# Side-chain swaps in a minibinder against a DUF386 protein

A phenylalanine on one strand of the target, a DUF386 domain-containing protein from a Bacillota bacterium, offered an aromatic surface amid charged loops. An 82-residue minibinder was modelled against this site. All structures and all gains or losses in binding were computational predictions, unconfirmed by measurement.

Target sequence: MKETDVIIDHISRWREALGFISDEGQFYDYLCKALQCFPDEGAVPLGNKGAKALVSAYTPGKKETLWEAHRKYYDLQFLVSGQERIGWAPLKGLTEEIPYDEEKDIAFYRGTGDFFLFRKEYFILLSPDEGHQPGLFTPGQTPVKKIVIKIPVAHIR

Starting binder: GLGRRLSPEDIDFLRKLLIAVGQPPDAERKLERVRTAREALAYQRELREIAEKGLPDPENYAEALENAFFRRFPEAEGERRR

Structure prediction before any mutation:
Amino acid sequence: MKETDVIIDHISRWREALGFISDEGQFYDYLCKALQCFPDEGAVPLGNKGAKALVSAYTPGKKETLWEAHRKYYDLQFLVSGQERIGWAPLKGLTEEIPYDEEKDIAFYRGTGDFFLFRKEYFILLSPDEGHQPGLFTPGQTPVKKIVIKIPVAHIR
Amino acid sequence: GLGRRLSPEDIDFLRKLLIAVGQPPDAERKLERVRTAREALAYQRELREIAEKGLPDPENYAEALENAFFRRFPEAEGERRR
């Protein structure tokens, strides 16, 4: 597990950025297929070790939100099309505002962090030690087609 | 009951939910008119719809915010939709 470094890169640099993840090739293959034909929205299992893909389409329009973080999964977020702003922050610098929901694997925080333009064909890997703010407004608002691969923390080790 | 008048702490909690869903202007304005637990329940239902449309994991995010609402407003639990 990389300490505190945010992993964000173009899918053409996948092996360099994500080659340390066990069975990463199946995620890569799934995302490459999605670039050819965006799948139906919803959730589908990937592989047999508990990973899943969450497929959604929306128009980013949020102002800054509360930060969110997960404890049971890493988020590998990928944009098939469109763009949004996404916030990133180390969790240790944030303050919990809405307590962790064990069933839904999410808690919400307040604080400050960094914001990036998240564009099509880029991924970001978010660990349980990092908070994020997805779906934020960008000028020129373009619909986003996004896939989030939830990777169990045990899978990464 | 659902006729209970909201405390400042109740309003502050609803504001956290509003921020979590991205602070749409219509929802910001509507919070100013929320006075009772019944009105808070209606407000939460609107925020749930916003969360379902605007979050990348809508089932988990929308339901997590709804769960937080009912922990704060247990008198409304019988009105939870499926």
């Amino acid at each position: 597990m990389k300490e505190t470094d945010v992993i964000i890169d173009h899918i053409s640099r996948w092996r360099e950025a994500l080659g340390f993840i066990s069975d990463e090739g199946q995620f890569y293959d799934y995302l490459c297929k999605a670039l050819q034909c965006f799948p139906d929205e919803g959730a589908v299992p990937l592989g047999n070790k508990g990973a899943k893909a969450l497929v959604s389409a929306y128009t980013p329009g949020k102002k800054e939100t509360l930060w969110e973080a997960h404890r049971k999964y890493y988020d590998l977020q990928f944009l098939v099309s469109g763009q949004e702003r996404i916030g990133w922050a180390p969790l240790k610098g944030l303050t919990e505002e809405i307590p962790y929901d064990e069933e839904k694997d999410i808690a919400f925080y307040r604080g400050t962090g960094d914001f990036f333009l998240f564009r099509k064909e880029y991924f970001i890997l978010l660990s349980p030690d990092e908070g994020h703010q997805p779906g934020l407004f960008t000028p020129g608002q373009t619909p986003v087609k996004k896939i989030v691969i939830k990777i169990p923390v045990a899978h990464i080790r | 009951g659902l006729g209970r008048r909201l405390s400042p702490e109740d309003i502050d909690f609803l504001r956290k939910l509003l921020i979590a869903v991205g602070q749409p202007p219509d929802a910001e304005r509507k919070l100013e008119r929320v006075r009772t637990a019944r009105e808070a329940l209606a407000y939460q239902r609107e925020l749930r719809e916003i969360a379902e449309k605007g979050l990348p994991d809508p089932e988990n995010y929308a339901e997590a915010l709804e769960n937080a609402f009912f922990r704060r407003f247990p008198e409304a639990e019988g009105e939870r939709r499926r």

The binder's Leu65, on helix 4, rested on that phenylalanine, target Phe108. Its helix 1 lay against target Thr65, Leu66 and Glu97, and a binder loop reached target Lys62 and Pro134. A script chose the swaps, all in the binder, and each mutant was compared with the baseline, the best design up to that point.

Mutant 1. Combining p.Gly54Tyr, p.Tyr61Leu, p.Ala64Phe and p.Leu65Ile ranked far worse than the start. No reliable pose emerged. On helix 4, Tyr61 had lain against target Glu68, Ala64 against target Lys104 and Leu65 against target Phe108. Reshaping all three while enlarging a loop glycine may have spoiled the fit.

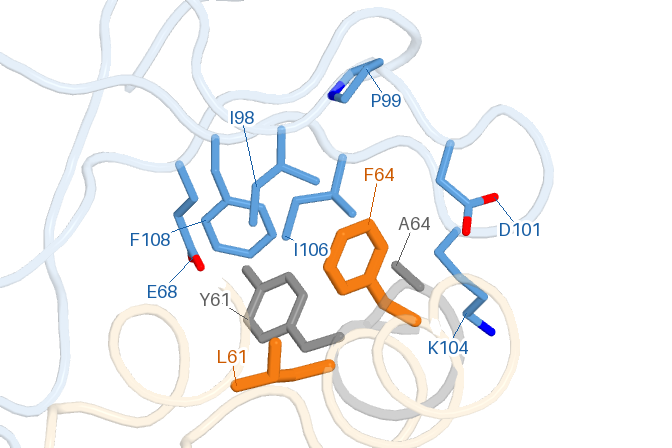
Binder swaps p.Ala64Phe and p.Tyr61Leu near target Glu68, Lys104 and Phe108, with old side chains gray, new ones orange and target residues blue. Throughout, dashed lines are the polar contacts of just the one model drawn; only those that persist from model to model count as bonds in the text.

Mutant 2. With p.Gly54Arg, p.Asp57Thr, p.Asn60Phe and p.Arg71Lys, the design scored below the baseline. Phe60 on helix 4 gained packing against target Lys104, but loop residue Thr57 only brushed target Leu54, where aspartate had packed. Arg54 and Lys71 remained marginal. No single swap could be blamed.

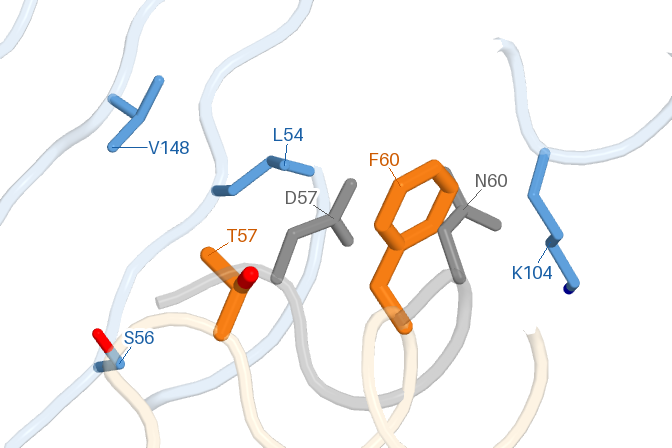
Swaps p.Asn60Phe and p.Asp57Thr with target Leu54, Ser56, Lys104 and Val148.

Mutant 3. The set p.Lys16Glu, p.Glu63Arg, p.Ala64Gly and p.Asn67Glu ranked far worse, and its placement was uncertain. Binder Lys16 and Glu63 had formed salt bridges with target Glu97 and Lys104, and Asn67 had hydrogen-bonded to target Asp101. Each replacement would have brought like charges together, while glycine may have loosened helix 4.

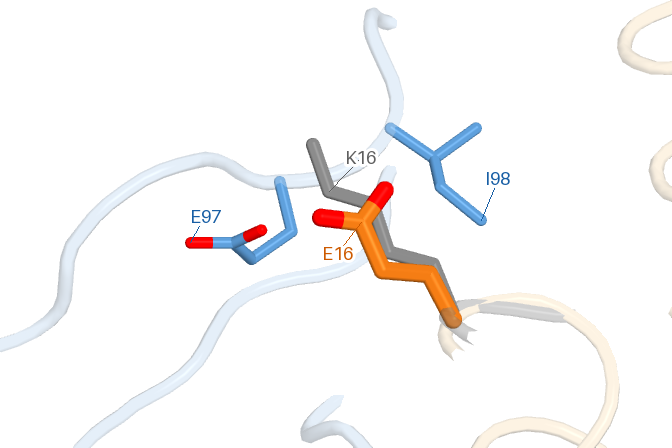
Swap p.Lys16Glu, laid onto the baseline pose, with target Glu97 and Ile98.

Mutant 4. The pair p.Leu55Trp and p.Pro58Arg scored above the baseline and replaced it. Loop residue Leu55 had packed against target Lys62, and the broader indole also covered target Thr65, a plausible source of the gain. Arg58 on helix 4 had no lasting partner, so its share was unclear. Binder Lys16 added a hydrogen bond to the backbone of target Glu97.

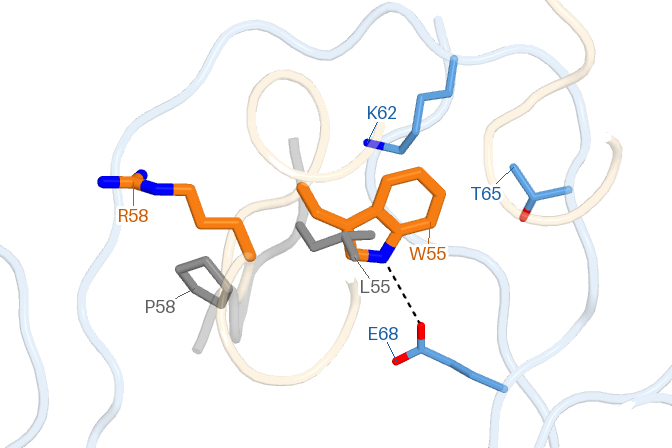
Swaps p.Leu55Trp and p.Pro58Arg with target Lys62, Thr65 and Glu68.

Mutant 5. Together, p.Ile19Asn, p.Leu65Lys, p.Asn67Ala and p.Arg71Lys fell far below the baseline. The complex could not be modelled with confidence. Polar groups replaced the hydrocarbon that had met target Leu66 and Phe108, and alanine could not supply Asn67's hydrogen bond to target Asp101. Any of these losses could have contributed.

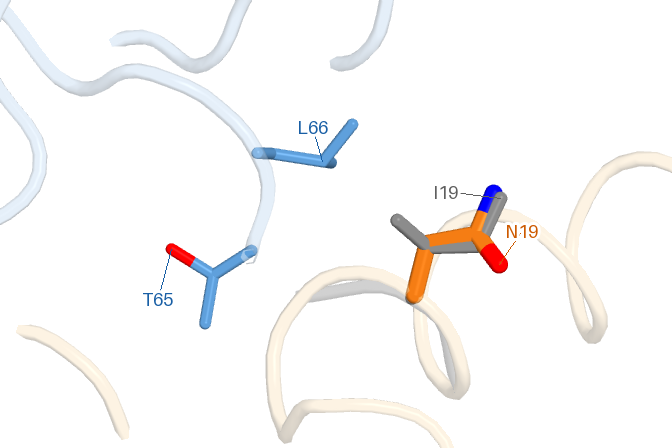
Swap p.Ile19Asn, superimposed on the baseline pose, with target Thr65 and Leu66.

Mutant 6. Swaps p.Leu18Ala, p.Ile19Lys, p.Tyr61Lys and p.Glu66Asp ranked better, and all were carried forward. Tyr61 had packed against target Glu68 and Phe108, whereas Lys61 formed a salt bridge with Glu68 and lay along target Ile106. Lys19 kept the packing on target Leu66 and added a hydrogen bond between their backbones, and binder Val21's backbone bonded to target Lys62. These gains apparently outweighed lost salt bridges at binder Lys16 and Glu63. Binder positions 18 and 66 made no persistent contact.

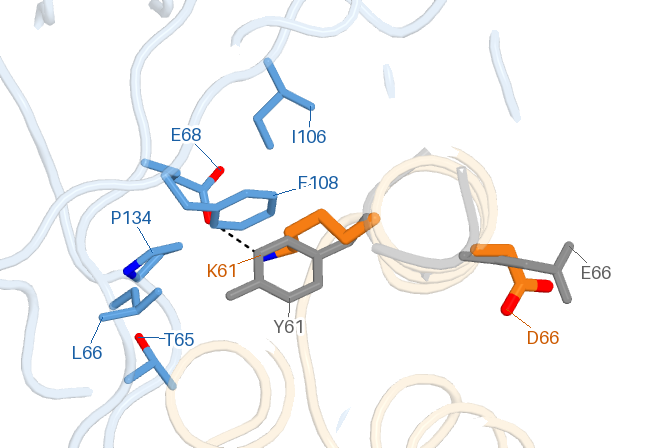
Swaps p.Tyr61Lys and p.Glu66Asp with target Leu66, Glu68, Ile106 and Phe108.

Mutant 7. Introducing p.Pro56Tyr and p.Asn60Asp left the ranking about level, so the baseline stayed. The loop proline had rested on target Tyr58, Pro134 and Gly135, while tyrosine reached further and hydrogen-bonded to target Asp75, Gln77 and His132. Asp60 traded a hydrogen bond to target Lys104's backbone for a salt bridge with its side chain. Binder Asp57 came close to the like-charged target Glu68, perhaps offsetting the new bonds.

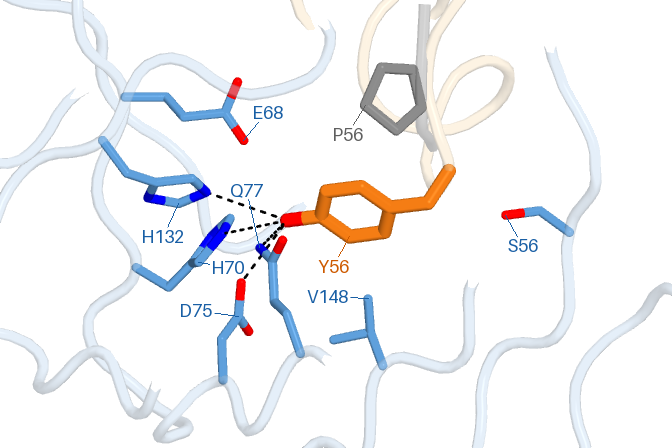
Swap p.Pro56Tyr with target Asp75, Gln77 and His132.

Mutant 8. A design carrying p.Lys61Met and p.Asn67Arg ranked worse. Methionine packed on target Phe108 but could not pair with target Glu68. Arg67 turned the hydrogen bond to target Asp101 into a salt bridge, while binder Val21 lost its bond to target Lys62. The new ion pair seemingly did not repay these losses.

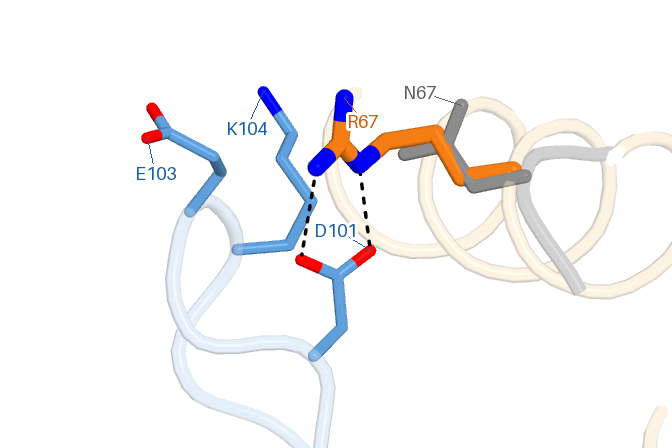
Swap p.Asn67Arg with target Asp101, Glu103 and Lys104.

Mutant 9. Pairing p.Asn60Asp with p.Ala64Phe scored far below the baseline. Alanine had touched target Lys104, and the ring now also pressed on target Ile98, Asp101, Ile106 and Phe108. Meanwhile helix 1 lost its hydrogen bonds to target Leu66 and Lys62. Asp60 had appeared in mutant 7 without net cost, so the likelier cause was Phe64 wedging the binder out of position.

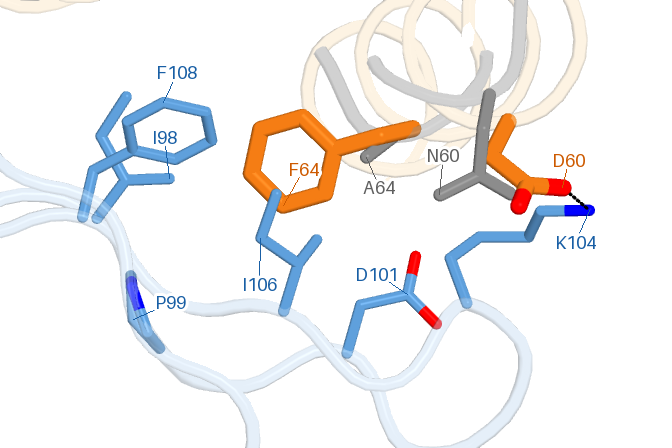
Swaps p.Ala64Phe and p.Asn60Asp with target Ile98, Lys104, Ile106 and Phe108.

Mutant 10. The loop swaps p.Gly54Asp and p.Glu79Tyr ranked better and entered the baseline. Like glycine, Asp54 only grazed the target, around Tyr58 to Lys62, and Tyr79 had no regular partner. Binder Leu17 gained packing on target Ile98. Attraction between Asp54 and target Lys62 was conceivable, but the contacts did not clearly explain the result.

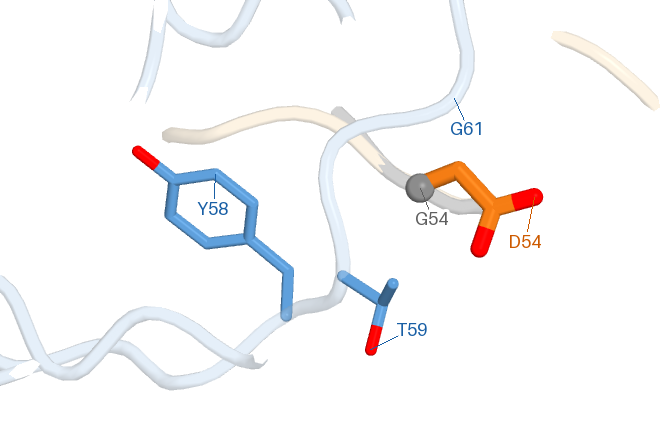
Swap p.Gly54Asp with target Tyr58, Thr59 and Gly61.

Mutant 11. With p.Ala20Leu and p.Glu63Trp, the design dropped far below the baseline. It had no dependable pose. Ala20 on helix 1 had sat against target Leu66, and Glu63 on helix 4 against target Lys104. Both replacements were larger, suggesting crowding at one or both sites.

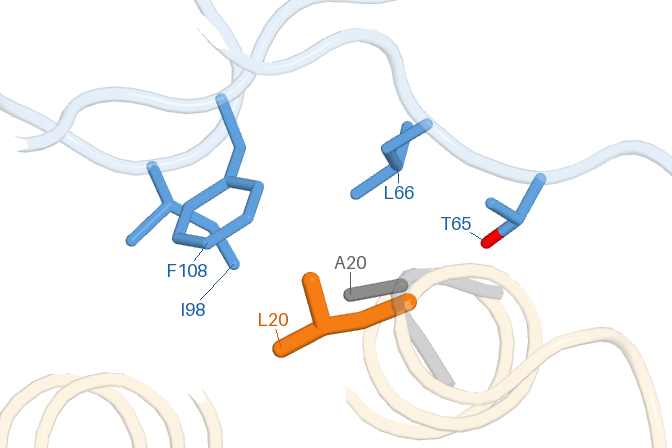
Swap p.Ala20Leu with target Thr65, Leu66, Ile98 and Phe108.

Mutant 12. The combination p.Leu17Phe, p.Val21Ala, p.Pro56His and p.Leu65Gln ranked far worse, leaving the binding mode unresolved. It altered the binder's contact with target Ile98, the residue whose backbone bonded to target Lys62, and the proline beside target Pro134. It also put a polar amide where leucine had met target Phe108. Their separate costs could not be distinguished.

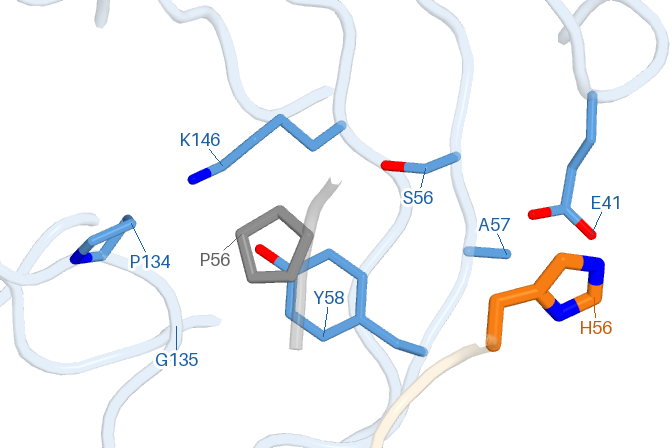
Swap p.Pro56His, overlaid on the baseline pose, with target Tyr58, Pro134 and Gly135.

Mutant 13. Swaps p.Lys19Leu and p.Asn67Lys scored below the baseline. Leu19 preserved both the packing and the backbone bond with target Leu66. Lys67 replaced asparagine's hydrogen bond with salt bridges to target Asp101 and Glu103, and binder Leu17 left target Ile98. Ion pairs on flexible side chains can yield little once water is displaced, which may have applied here.

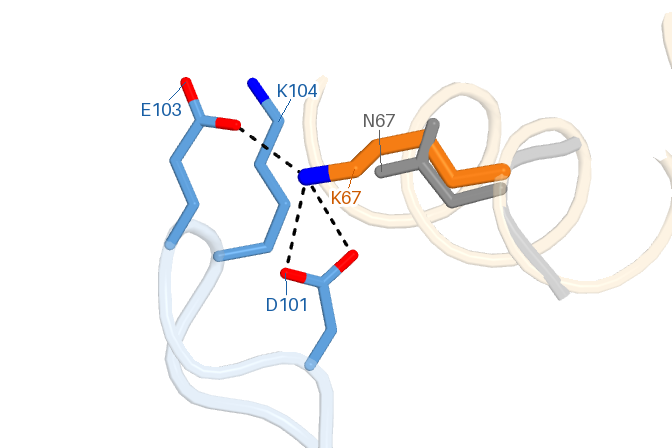
Swap p.Asn67Lys with target Asp101, Glu103 and Lys104.

Mutant 14. Making p.Ala20Leu, p.Lys53Ser, p.Arg58Leu and p.Ala64Leu together ranked far worse. No convincing complex was predicted. Both alanines, which had faced target Leu66 and Lys104, grew bulkier and may have obstructed close approach. Leu58 also could not keep the salt bridge that arginine by then made with target Glu41. Lys53 had been peripheral.

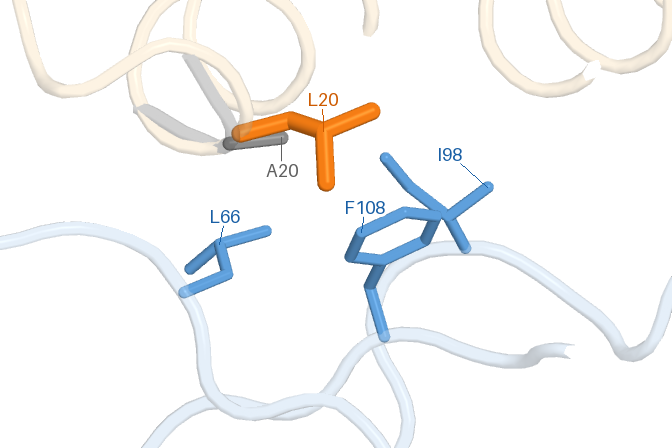
Swap p.Ala20Leu, placed on the baseline pose, with target Leu66, Ile98 and Phe108.

Mutant 15. The set p.Ala20Val, p.Trp55Phe, p.Asn60Gly and p.Lys61Asp scored far below the baseline. Asp61 put a negative charge beside target Glu68, probably turning attraction into repulsion. Phe55 no longer reached target Thr65, and Gly60 lost the bond to target Lys104's backbone. Val20 packed on target Phe108 instead of Leu66, while binder Leu65 lost contact with that ring.

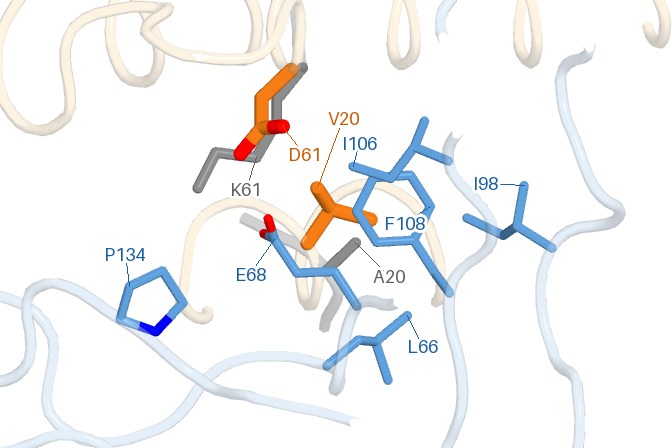
Swaps p.Lys61Asp and p.Ala20Val with target Leu66, Glu68 and Phe108.

Mutant 16. Combining p.Asp54Gln with p.Asn67Arg ranked far worse. Gln54 gained a hydrogen bond to target Lys62, and Arg67 formed salt bridges with target Asp101 and Glu103. However, binder Leu17, Pro56 and Asn60 lost contacts with target Ile98, Gly135 and the Lys104 backbone, respectively. The longer side chains may have gained their partners by shifting the binder.

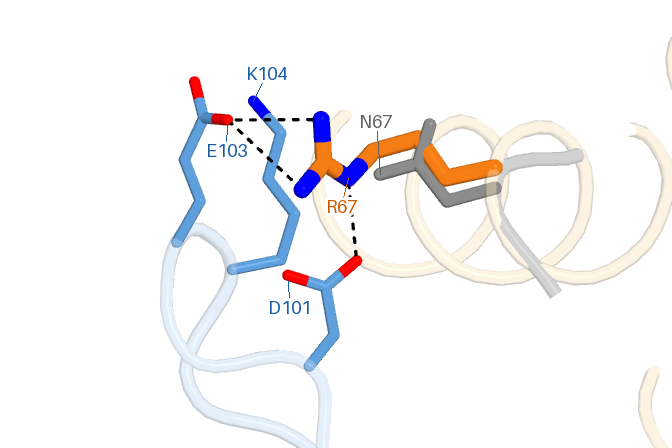
Swap p.Asn67Arg beside target Asp101, Glu103 and Lys104.

Mutant 10 was the best design overall and ranked far better than the start, with a confidently predicted interface. It carried p.Leu18Ala, p.Ile19Lys, p.Gly54Asp, p.Leu55Trp, p.Pro58Arg, p.Tyr61Lys, p.Glu66Asp and p.Glu79Tyr.

Final binder: GLGRRLSPEDIDFLRKLAKAVGQPPDAERKLERVRTAREALAYQRELREIAEKDWPDRENKAEALDNAFFRRFPEAEGYRRR

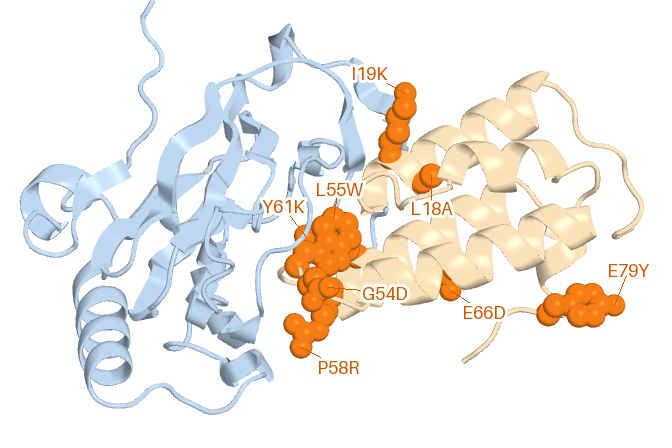
The final complex, with the target pale blue, the binder pale orange and side chains that differ from the start as orange spheres.

Because swaps always came in groups, the preferences at single positions remained inferences. On helix 4, the predictions favored Leu65 against target Phe108 and a long, positive Lys61 that packed on target Ile106 and paired with target Glu68. They also favored short, neutral amides: Asn60 for the backbone of target Lys104 and Asn67 for target Asp101. Arg58 supplied a positive partner for target Glu41.

On helix 1, the favored arrangement put hydrophobic Leu17 on target Ile98 and Lys16 along target Glu97, with backbone hydrogen bonds from positions 19 and 21 to target Leu66 and Lys62. In the binder's loop, it used a broad aromatic, Trp55, over target Lys62 and Thr65, and Pro56 against target Pro134, although a mutant with tyrosine there ranked similarly.

The predictions favored keeping binder positions 20 and 64 as small as alanine, since every mutant that enlarged either ranked far worse. They also argued against a polar residue at binder position 65, an acid facing target Glu68, and a long basic side chain at binder position 67, whose extra salt bridges never came with a better ranking.